# Side-chain swaps in a minibinder against an MmcQ/YjbR family protein

The binder covered a surface of strands and adjoining loops, rich in aromatic, aliphatic and basic side chains, on an MmcQ/YjbR family DNA-binding protein from Microbacteriaceae. All structures and outcomes described here were computed, and none was tested experimentally.

Target sequence: MDDGVVERFLEGLAGAGAGFPFGEGTRVWKVGGKVFALETERFGRPVVSVKALPENVVHVVAGVDGIAPGYHLNKKHWVTVDAGGIVEPGLVLELIEESHAIVVASLPRRLRLTLDGTATGSLNGDR

Starting binder, 63 residues: MSAELEASLRALLDLPPDVTPDEFEELVYRVLESFGVFEGSDDDMIEAFGMATRIDRRWLASR

The predicted pose of the binder on its target:
Amino acid sequence: MDDGVVERFLEGLAGAGAGFPFGEGTRVWKVGGKVFALETERFGRPVVSVKALPENVVHVVAGVDGIAPGYHLNKKHWVTVDAGGIVEPGLVLELIEESHAIVVASLPRRLRLTLDGTATGSLNGDR
Amino acid sequence: MSAELEASLRALLDLPPDVTPDEFEELVYRVLESFGVFEGSDDDMIEAFGMATRIDRRWLASR
Repeated sequence: MDDGVVERFLEGLAGAGAGFPFGEGTRVWKVGGKVFALETERFGRPVVSVKALPENVVHVVAGVDGIAPGYHLNKKHWVTVDAGGIVEPGLVLELIEESHAIVVASLPRRLRLTLDGTATGSLNGDR
Repeated sequence: MSAELEASLRALLDLPPDVTPDEFEELVYRVLESFGVFEGSDDDMIEAFGMATRIDRRWLASR
């Protein structure tokens, strides 16, 4: 998958914004002021680190070549995904999307509602 | 705080040259853990992440 696809996917997530708080080697993606993805290099290889539910961390690290416990991050809640072509592209995007959803769910309700301006049916009767 | 954590990370650069990348990464993780980085906020953890990745780069460049 082309490098631009991951970046465009990240840019398209509701409320997502990026910056380089540690210099040009690490791009940090936030939603609602909270980090949900980090793009960096791990010993020369491009990686993206994302949040995951603890049980999913265990499953994907054990089951997928190119996915490791969070590189310098909480290994219970983060995974680091090789972005250089080893990991199936659809899975990379799914893990990014899930991280965004986890972080959005942790935000104050007013912020969530601002981000979910397009989520029409979910706010009312789905429960 | 940040100064003591950074000093502890920098001390890893003095390790013997036969330390592997995987071993170095593990030692960095242990330093972060010993400072309670993973028990605090994600924001604090991400700041520590920035320090740790800079140390990795310096270590790799010094090989």

The binder met the target through helices 2 and 3 and the loop between them. Each trial made one swap in the baseline, the best design up to that point, and was judged against it.

## 1. F49Y

F49Y, in helix 3, was predicted to be tolerated but brought no gain and was not kept. The binder's Phe49 lay against target Leu38, Thr40, Tyr71, His72 and Leu73. Tyrosine exchanged Thr40 for Thr26 and retained the others, suggesting that the ring mattered and the hydroxyl added little.

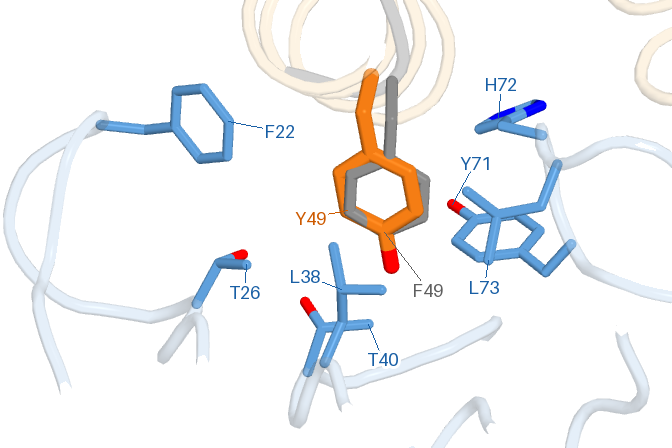
F49Y, with the old side chain gray, the new one orange, and target Phe22, Thr26, Leu38, Thr40, Tyr71, His72 and Leu73 blue. Only one of the repeated predictions is pictured each time, with dashes for its possible hydrogen bonds; only those that persist from model to model count as bonds in the text.

## 2. L32N

L32N, in helix 2, gave a better predicted binder and became the baseline. Leucine had touched target His72, whereas asparagine had no lasting target partner. Elsewhere, binder Glu25 reached target His72, binder Phe49 reached target Thr26, and binder Tyr29 hydrogen-bonded to the backbone of target Lys75. The smaller, polar residue may have let its neighbours settle more favorably.

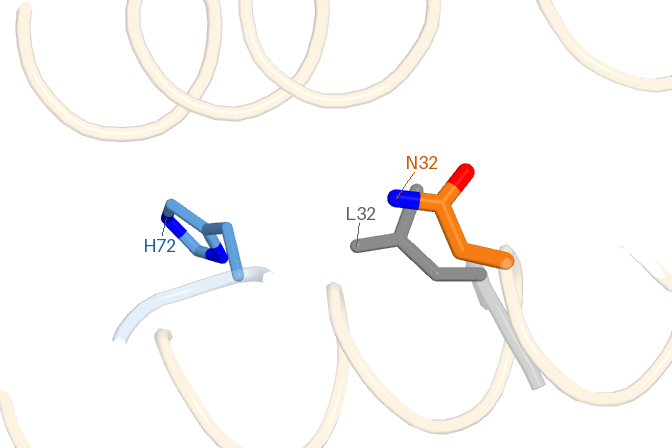
L32N beside target His72.

## 3. D56Y

D56Y, in helix 3, was predicted to be severely damaging. Aspartate had hydrogen-bonded to target Tyr71 and His72, while tyrosine only grazed target Phe43 and Tyr71. The salt bridge from binder Asp22 to target Arg42 also disappeared. A bulky ring probably could not reproduce the bonding geometry of the short carboxylate.

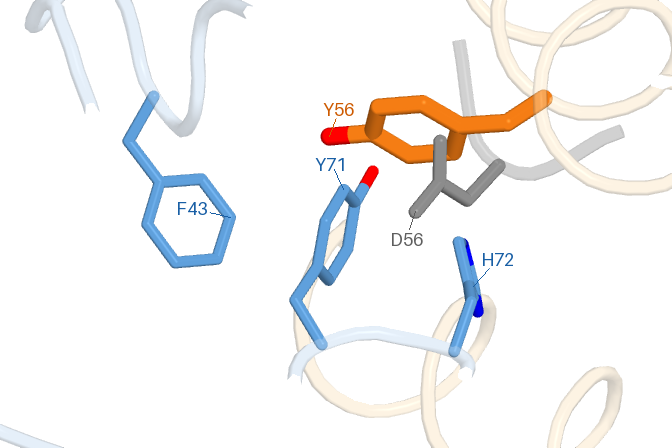
D56Y with target Phe43, Tyr71 and His72.

## 4. E25Q

With E25Q, in helix 2, the design was predicted to bind far more weakly. Glutamate had formed salt bridges with target Arg42 and Lys75. Glutamine hydrogen-bonded to Arg42 and still lay against target Tyr71 and His72, but could form neither ion pair. Because the two side chains are similar in size, lost charge was the likely cause.

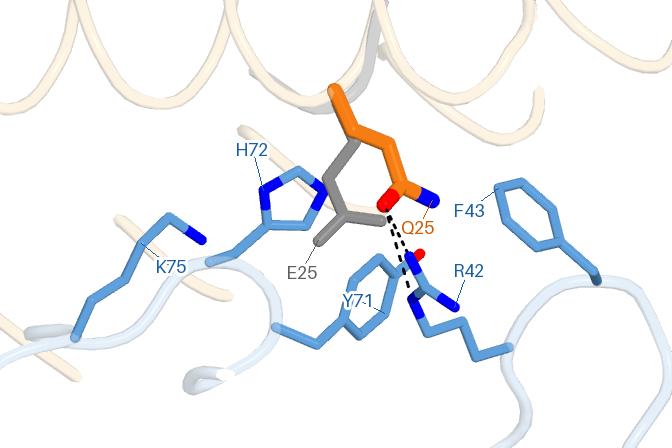
E25Q with target Arg42, Phe43, Tyr71, His72 and Lys75.

## 5. F38H

F38H, in the binder's loop, was expected to hurt. Phenylalanine had covered target His72, Leu73 and Asn74. Histidine packed only against Leu73, with a backbone hydrogen bond to Asn74. The smaller, more polar ring apparently covered this target loop less well.

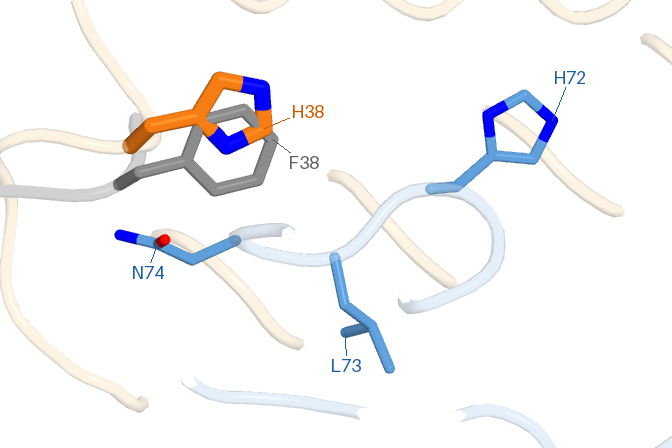
F38H with target His72, Leu73 and Asn74.

## 6. A52T

A52T, in helix 3, was far inferior by the score. Alanine had rested against target His72. The variant could not be placed reliably on the target, so its contacts were unknown. A branched side chain may have crowded His72 or suited the helix poorly.

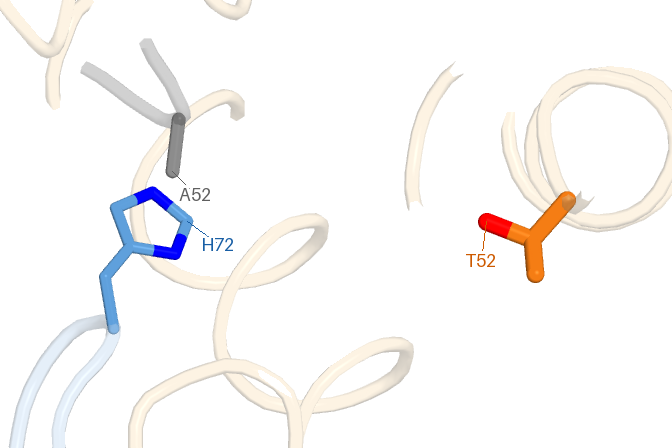
A52T near target His72, with the variant laid onto the earlier design's pose.

## 7. D42W

D42W, in helix 3, gave a much poorer predicted binder. Aspartate had touched target Val35 and hydrogen-bonded to its backbone. No dependable arrangement of the complex emerged with tryptophan, so crowding by the large indole was only a plausible explanation.

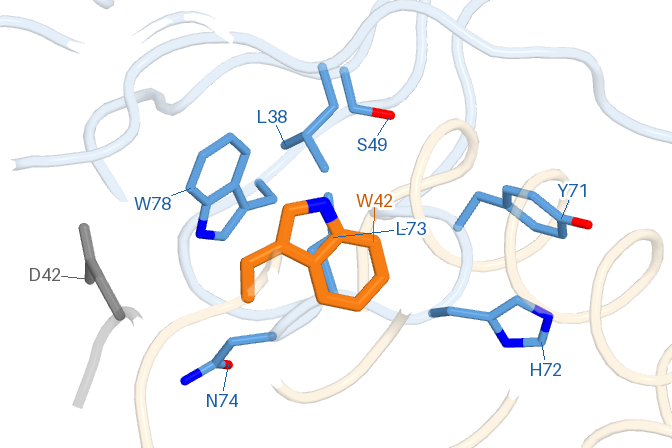
D42W superposed on the earlier design's pose, with target Leu38, Ser49, Tyr71, His72, Leu73, Asn74 and Trp78.

## 8. P21E

P21E, in helix 2, was predicted to be advantageous and joined L32N in the baseline. Both side chains touched target Phe43, which now also met binder Asp56 and Trp59. Several polar links were lost, including those from binder Asp22 to target Arg42 and from binder Tyr29 to target Lys75. Removing the rigid proline may have helped the helices gather around Phe43.

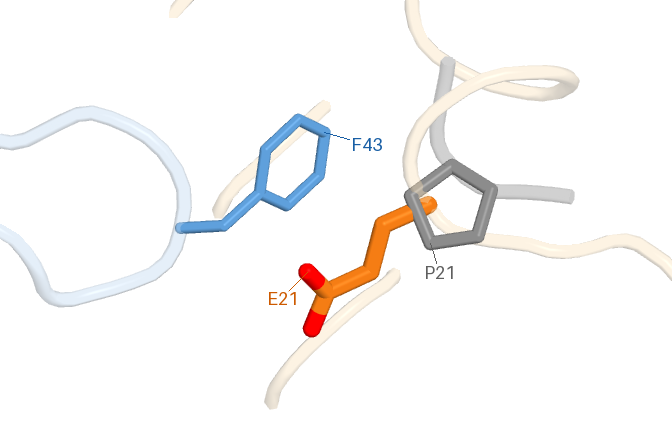
P21E beside target Phe43.

## 9. Y29R

Y29R, in helix 2, was expected to hurt greatly. Tyrosine had lain against target His72 and Lys75, but arginine found no stable partner. The binder shifted, its Glu21 and Glu25 left target Phe43, and the salt bridge from Glu25 to target Arg42 broke. New contacts through binder Asn32 did not compensate, suggesting that the ring had helped position the helix.

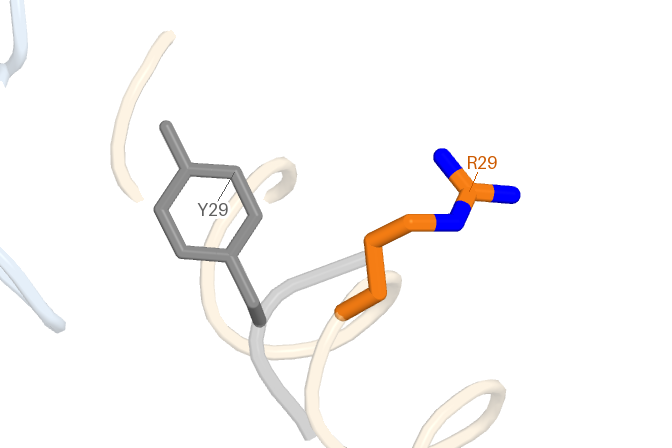
Y29R, with the old binder laid onto the new pose and no target residue near enough to draw.

## 10. D56E

D56E was inferior by the score. Glutamate preserved the hydrogen bonds to target Tyr71 and His72, although binder Trp59 lost touch with target Phe43. The extra methylene may have nudged helix 3. The penalty was smaller than with tyrosine, consistent with a need for both hydrogen bonding and short reach.

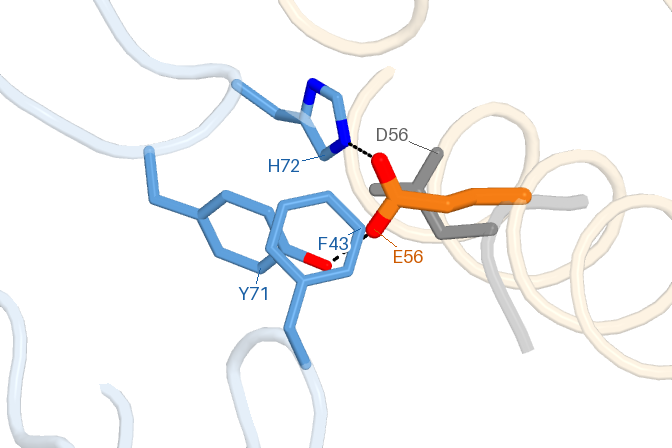
D56E with target Phe43, Tyr71 and His72.

## 11. G50I

G50I, in helix 3, was predicted to be strongly damaging. Glycine had only brushed target Phe22, whereas isoleucine met target Pro21, Phe22 and Thr26. New polar contacts appeared elsewhere, but binder Ile46 lost its hold on Phe22. The added bulk may have disturbed packing that was already favorable.

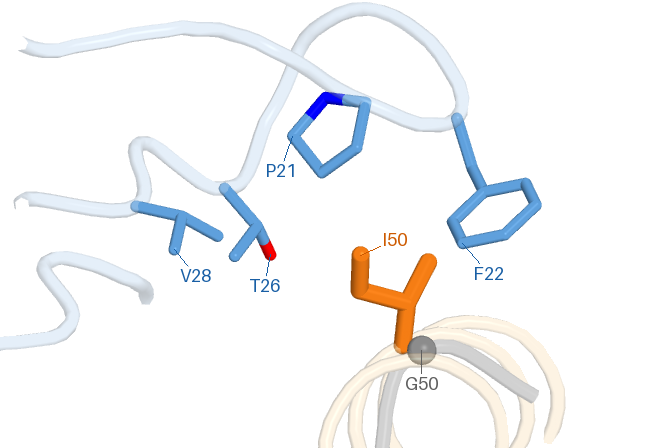
G50I with target Pro21, Phe22, Thr26 and Val28.

## 12. R57L

After R57L, in helix 3, the design was predicted to bind much more weakly. Arginine had hydrogen-bonded to target Thr40 and the backbone of target Gly25. Leucine made no persistent contact, and binder Phe49 also parted from Thr40. The site seemed to call for a long hydrogen-bond donor.

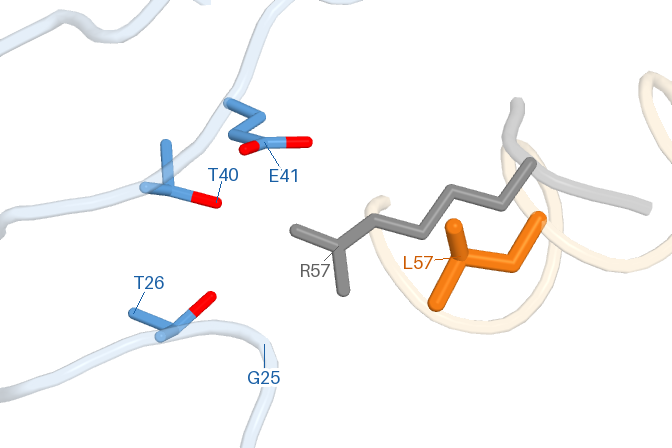
R57L with target Gly25, Thr26, Thr40 and Glu41.

## 13. E47Q

E47Q, in helix 3, was expected to be neutral, and the baseline stood. Glutamate and glutamine each only skimmed target Phe22. Unlike the same swap at binder position 25, this one removed no salt bridge to the target, which probably explained the tolerance.

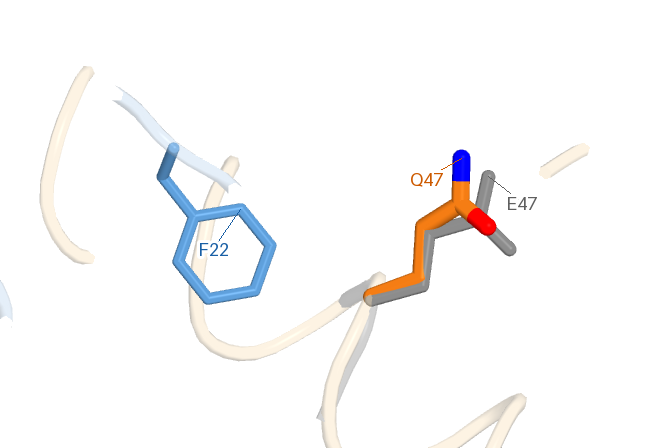
E47Q beside target Phe22.

## 14. Y29E

Y29E produced a far poorer predicted binder. Glutamate lost the packing against target His72 and Lys75, and the binder again shifted, separating its Glu25 from target Arg42 and Phe43. Since opposite charges fared alike, loss of the aromatic ring was the likelier cause.

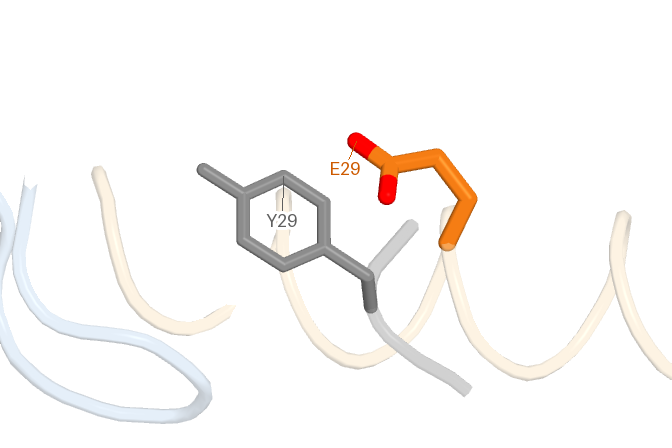
Y29E, with the old binder superposed on the new pose and no target residue within drawing range.

## 15. W59G

W59G, in helix 3, was expected to hurt substantially. Tryptophan had leaned on target Phe43, which glycine could not reach. Binder Glu25 also left Phe43, and binder Phe38 left target His72. Both the missing ring and the tendency of glycine to loosen helices may have contributed.

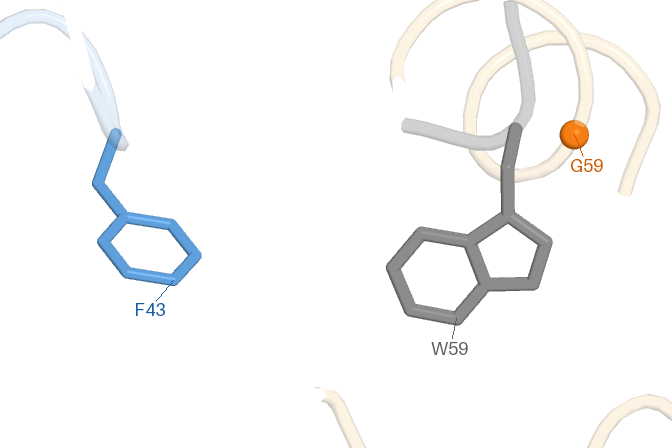
W59G beside target Phe43.

## 16. M45V

M45V, in helix 3, was greatly inferior by the score. Methionine had spanned target Leu73, Asn74 and Trp78, while valine reached only Leu73. The branched side chain was probably too short to fill this site.

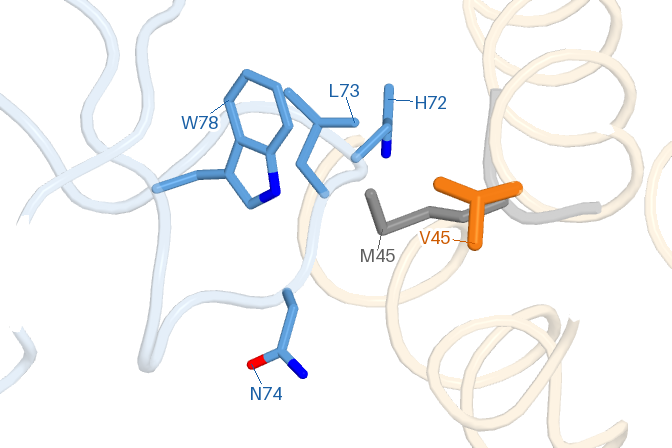
M45V with target His72, Leu73, Asn74 and Trp78.

## 17. G50L

G50L was predicted to be damaging, though less so than G50I. Leucine lay against target Phe22 and Thr26, where glycine had made little contact, but binder Thr53 lost target Tyr71. Both large replacements thus added local contact at a cost elsewhere, suggesting that helix 3 had little room here.

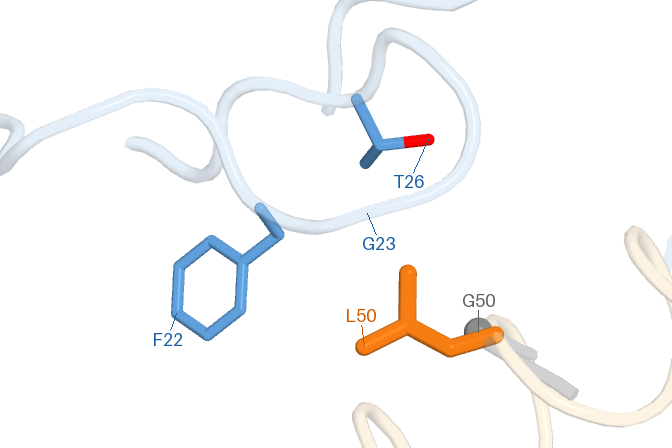
G50L with target Phe22, Gly23 and Thr26.

## 18. M45D

The M45D variant was predicted to bind far more weakly. Aspartate scarcely reached target Leu73, Asn74 and Trp78, the former partners of methionine. A new salt bridge from binder Asp43 to target Lys34 did not offset the loss. As with valine, short reach was a likely cause, perhaps compounded by charge beside nonpolar residues.

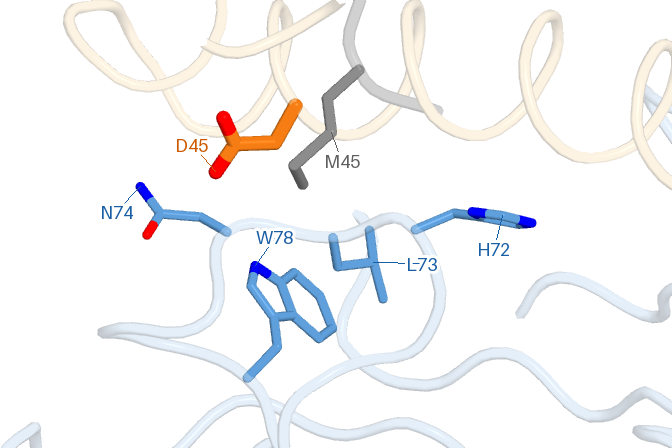
M45D with target His72, Leu73, Asn74 and Trp78.

## 19. E21N

E21N was expected to help and was carried forward. Asparagine touched target Phe43 as glutamate had, and binder Asp56 gained packing against target Tyr71. These small differences did not clearly explain the gain, but a negative charge at binder position 21 appeared unnecessary.

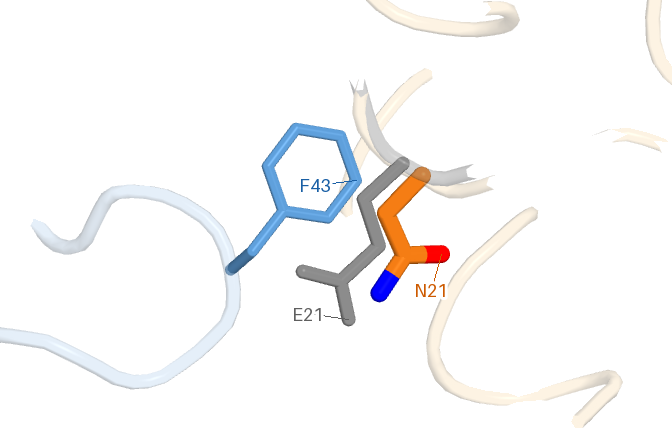
E21N beside target Phe43.

## The resulting design

The best design came from trial 19. It differed from the start by P21N/L32N and was a far better predicted binder, with a confidently modelled interface.

Final sequence: MSAELEASLRALLDLPPDVTNDEFEELVYRVNESFGVFEGSDDDMIEAFGMATRIDRRWLASR

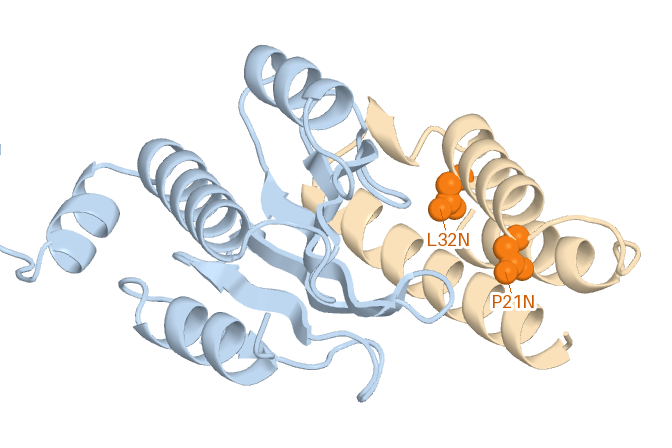
The final complex, with the target pale blue, the binder pale orange and the P21N/L32N side chains as orange spheres.

## What this target wanted from a binder

The predictions favored aromatic and nonpolar cover for the target segment from Tyr71 to Trp78. The binder supplied it through rings at Tyr29, Phe38 and Phe49, the long side chain of Met45, and the compact Ala52. Trp59 was strongly preferred to glycine, although its contact with target Phe43 did not persist in the final model.

Polar contacts appeared to depend on charge and length. The favored binder residues were Glu25, paired with target Arg42; Asp56, bonded to target Tyr71 and His72; and Arg57, reaching target Gly25 and Thr40. Asparagine was the best residue tried at binder positions 21 and 32, while Gln47 and Tyr49 were tolerated.

The predictions disfavored added bulk at binder positions 42, 50, 52 and 56, shorter side chains at 45 and 57, histidine at 38, a charged replacement at 29, and loss of charge at 25. Extra contacts alone were a poor guide to predicted binding, as the larger residues at position 50 showed.